Mutating a nanobody against a Uma2 family endonuclease

The target is a Uma2 family endonuclease from Acidimicrobiia, possibly a single domain of it: MALAPSDSHKMTADEFFALPEELPHAQLINGALVVNSPAYKHQRIIVELIFRFRSFAEHHPGRGVLGIELDTPLDAHNVFKPDLWWVPDERRPADWENRFTIPPSLVIEVRSPSTWRYDEGTKLRMYEAHGVAEVWLVDTAADVVLVYRRRTSESVHFDVELELGPGDALFTPLVEGWEIDLARLFAP

The starting nanobody, numbered sequentially along its chain: QVKLQESGGGLVQPGESLTLSCAVSVRISSFYALGWYRQAPGKQREMVASINRGDYPRYLDSVKGRFTVSRDNTKNTVKLQMNSLKPEDTAIYYCNAIKLGPVGDDQYWGQGTQVTVSS

All structures and effects on binding described here are computational predictions, not measurements.

Q: The binder's Tyr32, in CDR1, rests against target Ile102, Pro103 and His130 and hydrogen bonds to that histidine. What does Y32F do?

A: Predicted affinity decreases sharply, and the variant has no reliable placement on the target. Phenylalanine lacks only the hydroxyl, so the bond to His130 probably helps anchor the ring. The starting design remains the baseline.

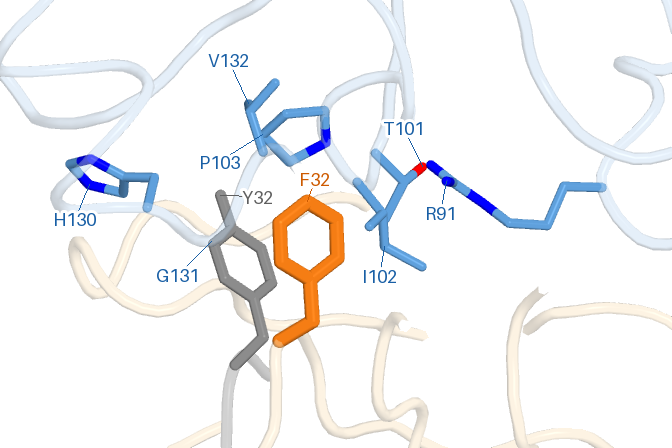
Y32F near target Ile102, Pro103 and His130, with the old side chain gray, the new one orange and target residues blue. The close-ups each come from a single predicted structure, whose polar contacts are dashed; only those that persist from model to model count as bonds in the text.

Q: In CDR3, Val103 grazes target Pro88, Glu90 and Leu174, while Asp105 forms a salt bridge with target Arg91. How does V103Y/D105W fare?

A: It underperforms badly in silico, and its binding mode is uncertain. Losing the charge pair or crowding the loop with large rings could each be responsible.

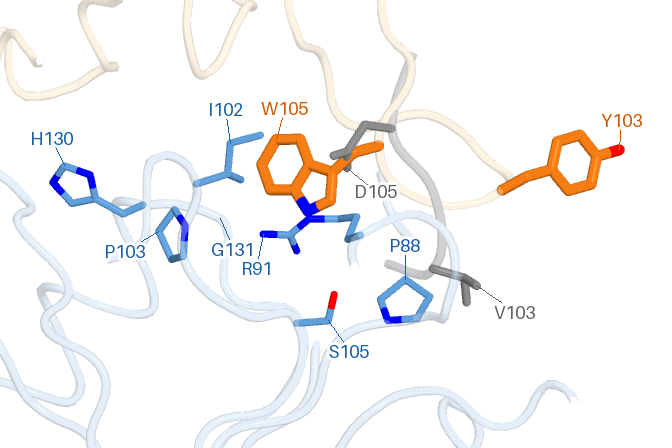
V103Y/D105W with target Pro88, Arg91 and Ile102.

Q: Asn52, in CDR2, hydrogen bonds to the backbone of target Pro73 and Leu74. What follows from N52S/D105G, which also replaces the partner of target Arg91?

A: Predicted binding is much weaker, with no dependable structure of the complex. Serine may be too short to reach that backbone, and glycine cannot form a salt bridge, but their effects are not separated here.

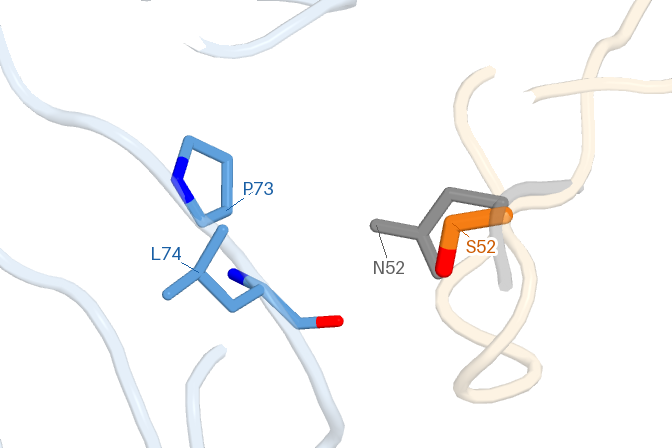
N52S, laid onto the baseline's pose, beside target Pro73 and Leu74.

Q: The binder's Arg53 hydrogen bonds to the backbone of Ala129, in a target helix. What happens with R53T?

A: The mutation is computed to be unfavorable. Threonine lies against target His130 without making the Ala129 bond. Binder Asn52 also loses its bond to target Pro73, and binder Tyr56 its bond to target Asp14, suggesting that arginine's long reach steadies CDR2 as a whole.

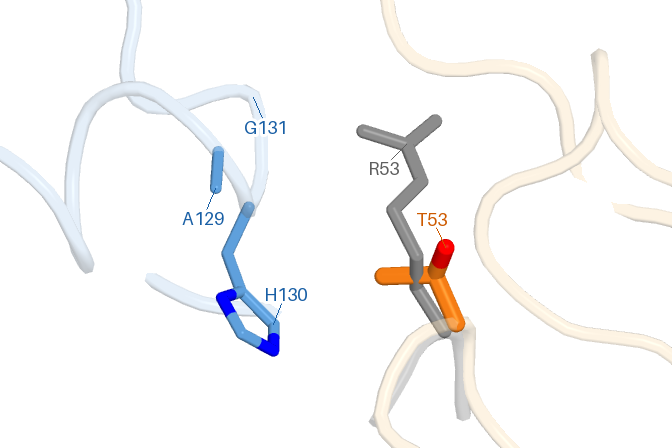
R53T beside target Ala129, His130 and Gly131.

Q: Leu100, in CDR3, sits on target Ile102 and Gly131. What is the effect of L100P?

A: Predicted affinity decreases, and the complex cannot be modelled with confidence. Proline has less reach and restricts the backbone, either of which might spoil the fit to this nonpolar patch.

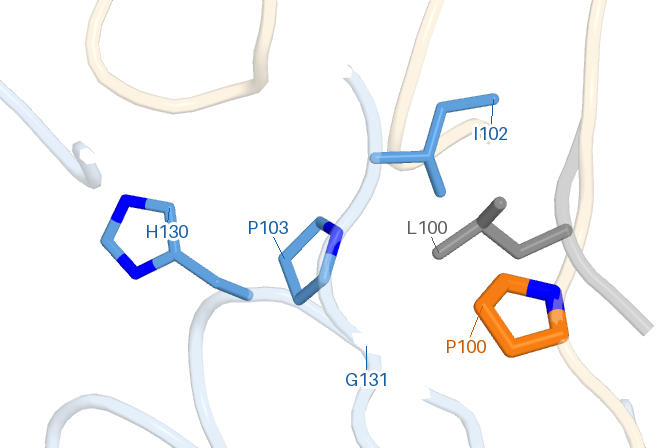
L100P near target Ile102 and Gly131.

Q: The binder's Gly54 only brushes target Leu74, Asp75, Ala76 and His130. What comes of adding a side chain with G54M?

A: Predicted binding is far weaker, and no convincing pose emerges. There may be little room here, or CDR2 may need a backbone shape that glycine adopts most easily.

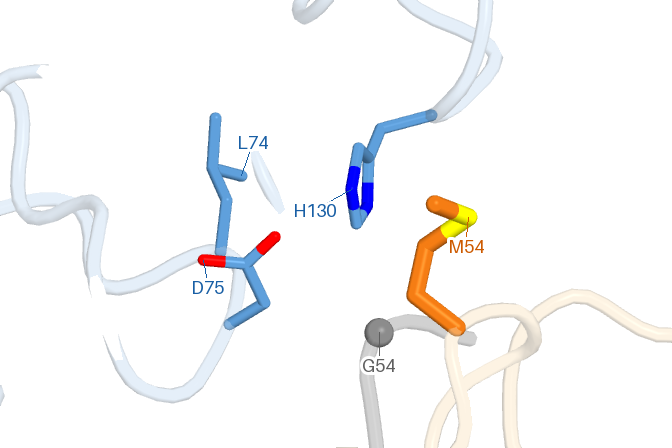
G54M among target Leu74, Asp75 and His130.

Q: Arg58, in CDR2, makes a salt bridge with target Glu97 and a hydrogen bond to target Thr101. The binder's Gly101 has no lasting contact. How does R58I/G101K compare?

A: It outperforms the baseline in silico and takes its place. Ile58 gives up the polar bonds and packs against target Thr101, while Lys101 finds no consistent partner. Elsewhere, binder Tyr56 gains contact with target Phe17, and the backbone of binder Gly104 bonds to target Glu90. The loops may settle more snugly, though neither mutation can be credited alone.

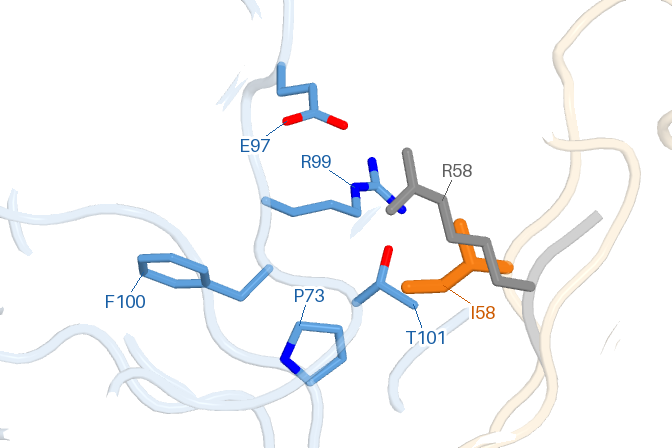
R58I near target Glu97, Phe100 and Thr101.

Q: The binder's Pro102, in CDR3, touches target Ala133 and Ser153, and its backbone hydrogen bonds to target Ser105. What does P102L bring?

A: Predicted affinity increases. Leucine contacts target Ala133, Arg150, Thr152 and Ser153, and its backbone now bonds to Ser153, although binder Gly104 loses its bond to target Glu90. A longer nonpolar side chain probably covers this target loop better, and leucine has the backbone NH that proline lacks. The baseline now carries R58I/G101K/P102L.

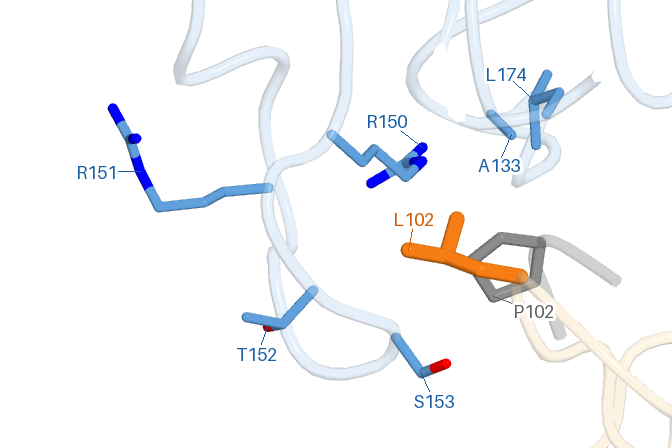
P102L with target Ala133, Arg150, Thr152 and Ser153.

Q: With binder Arg53 bonded to target Ala129, and binder Leu100 lying on target Ile102 and Gly131, how does R53M/L100Y do?

A: The pair is computed to be strongly unfavorable and leaves the pose in doubt. Methionine offers length without arginine's hydrogen bond donors, and tyrosine may be too bulky for leucine's place. Either could explain the result.

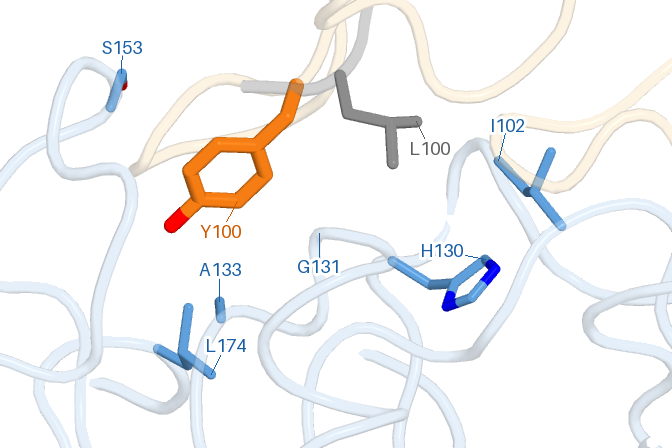
L100Y near target Ile102, His130 and Gly131.

Q: Binder Leu102 lies along target Ala133, Arg150, Thr152 and Ser153, whereas binder Gln107 makes no regular contact. What results from L102A/Q107E?

A: Predicted binding is weaker. Alanine only skims target Ser105, Ala133, Ser153 and Leu174, and the backbone bond to Ser153 disappears. Glu107 finds no steady partner, while binder Leu100 picks up target Pro103. Lost leucine packing is the likelier cause, though the added charge may contribute.

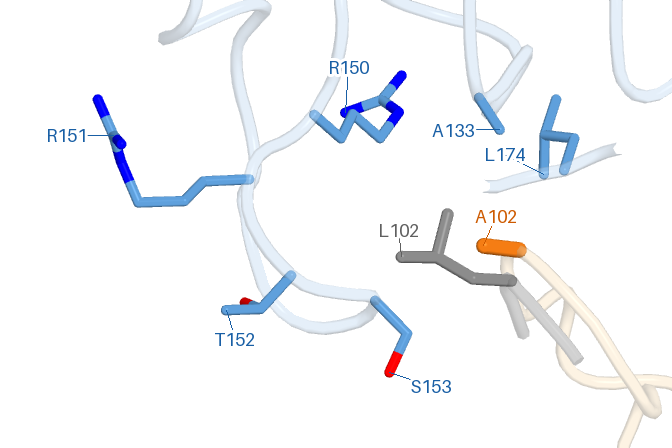
L102A with target Ala133, Arg150, Thr152 and Ser153.

Q: Tyr56, in CDR2, contacts target Ala13, Phe17, Pro73 and Asp75 and hydrogen bonds to target Asp14. What about Y56D?

A: Predicted affinity falls steeply, and no trustworthy pose is found. Aspartate removes the broad ring and would bring a negative charge near Asp14 and Asp75, so poorer packing and repulsion are both plausible.

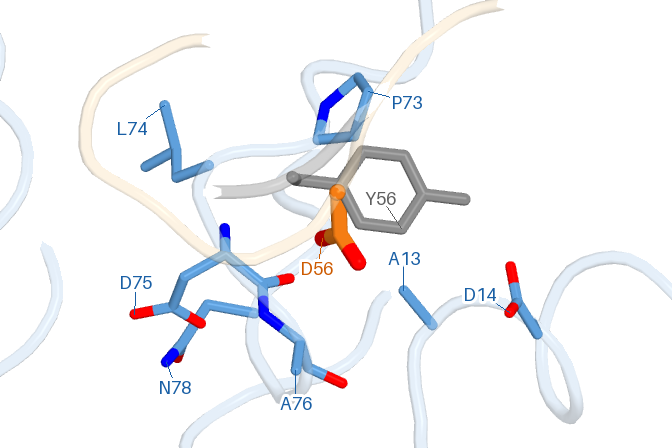
Y56D, laid onto the baseline's pose, near target Ala13, Asp14, Pro73 and Asp75.

Q: In the current baseline, binder Lys101 leans on target Ser153, next to binder Leu102 and its contacts with the same loop. How does K101Y/L102P perform?

A: It underperforms by a wide margin in silico. Tyr101 hardly reaches Ser153. Proline keeps target Ala133 and Ser153 but loses Arg150, Thr152 and the backbone bond, and binder Leu100 again gains target Pro103. Undoing P102L probably accounts for part of the drop, and tyrosine may add to it.

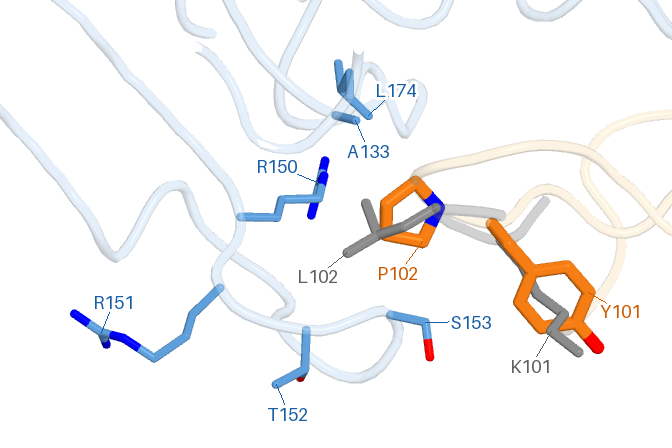
K101Y/L102P beside target Ala133, Arg150, Thr152 and Ser153.

Q: Binder Tyr32 still engages target Ile102, Pro103 and His130, and binder Ser50 lightly touches target Thr101. What does Y32F/S50R give?

A: Predicted binding is much weaker. Arg50 packs against and hydrogen bonds to target Thr101, but Phe32 now lies on target His130 and Gly131, without the hydrogen bond or the Ile102 and Pro103 contacts. Since Y32F alone is also computed to be costly, the missing hydroxyl is the main suspect.

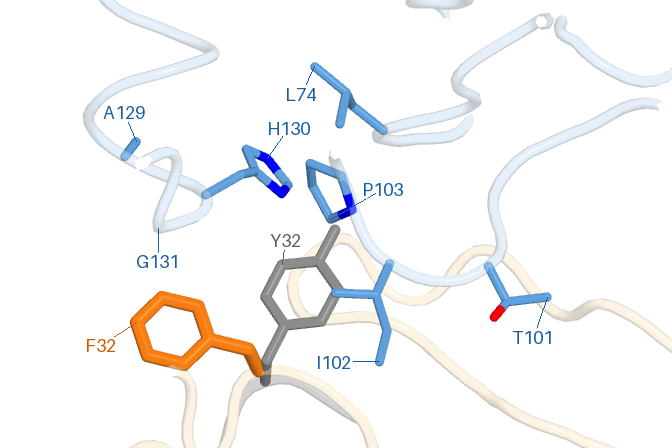
Y32F near target Ile102, Pro103, His130 and Gly131.

Q: The binder's Ile58 rests on target Thr101, and its Ile98, in CDR3, on target Ile102. What is the effect of I58N/I98K?

A: The combination is computed to be highly unfavorable, with no well-defined binding mode. Both mutations put polar groups into packing contacts. A lysine charge against target Ile102 could be especially costly, but it is not tested alone.

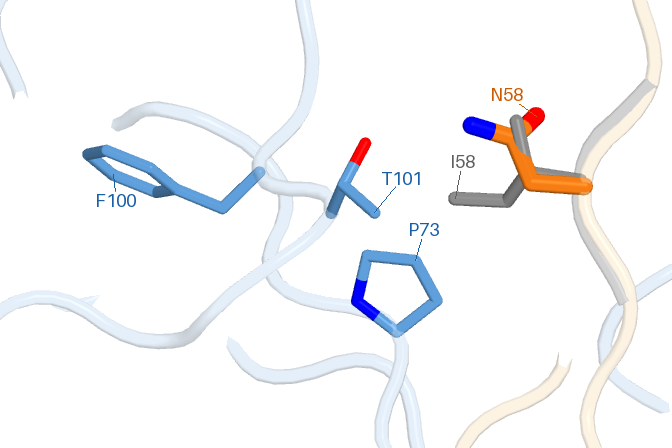
I58N, laid onto the baseline's pose, near target Pro73, Phe100 and Thr101.

Q: R53W/I58P alters the binder residues that bond to target Ala129 and pack against target Thr101. How does it fare?

A: Predicted affinity decreases greatly, and the nanobody's placement is unresolved. Tryptophan is unlikely to reproduce arginine's slender reach, and proline may distort the end of CDR2. Their shares in the loss are unknown.

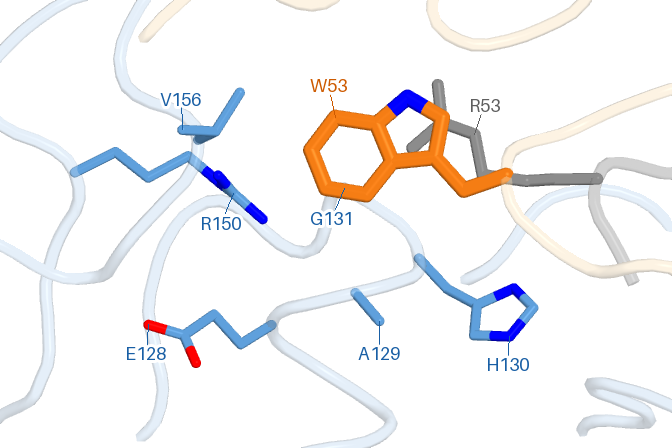
R53W near target Ala129, His130 and Gly131.

Q: Binder Gly54 sits in light contact with target Leu74, Asp75, Ala76 and His130. What happens with G54K?

A: It falls far below the baseline in silico. Lysine packs against target Asp75 and His130, binder Tyr56 gains target Ala76, and binder Val103 gains target Pro88. However, binder Asn52 loses its bond to target Pro73, Tyr56 its bond to target Asp14, and binder Lys101 its contact with target Ser153. Taken with G54M, this suggests that a long side chain here disturbs the surrounding fit.

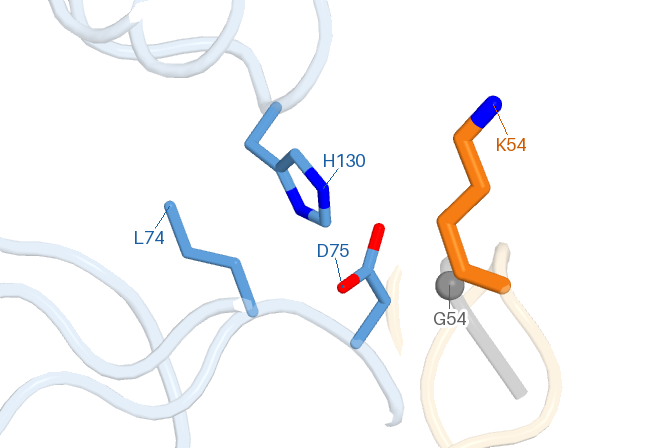
G54K among target Leu74, Asp75 and His130.

The best design overall carries R58I/G101K/P102L. It has a confidently modelled interface and much stronger predicted binding than the start: QVKLQESGGGLVQPGESLTLSCAVSVRISSFYALGWYRQAPGKQREMVASINRGDYPIYLDSVKGRFTVSRDNTKNTVKLQMNSLKPEDTAIYYCNAIKLKLVGDDQYWGQGTQVTVSS

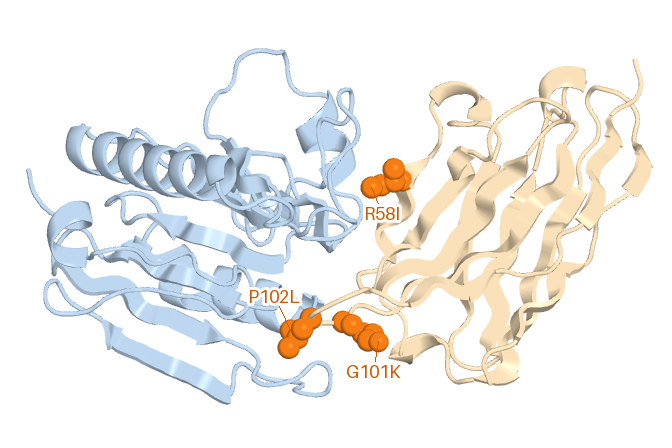
The final complex, with the target pale blue, the binder pale orange and side chains that differ from the start as orange spheres.

What this target wants, according to the predictions, is nonpolar packing held in place by well-positioned hydrogen bonds. They favor tyrosine at binder position 32, bonded to target His130, and at 56, spread over target Ala13, Phe17 and Pro73 and bonded to Asp14. They also favor arginine at binder position 53, reaching the target's Ala129 backbone, and glycine at 54. In CDR3, they prefer leucine at 100, against target Ile102 and Gly131, and at 102, along the target loop from Arg150 to Ser153.

Other binder residues are tested only in combination, so their support is less direct: Asn52 for the backbone of target Pro73 and Leu74, Ile58 for target Thr101, Ile98 for target Ile102, Lys101 for target Ser153, and Asp105 for target Arg91.

In the binder, the predictions argue against removing the Tyr32 hydroxyl, shortening Arg53, long side chains at 54, aspartate at 56, and proline at 100 or 102. New contacts do not improve predicted binding in the trials where the hydrogen bonds of Tyr32, Asn52 or Tyr56 are lost.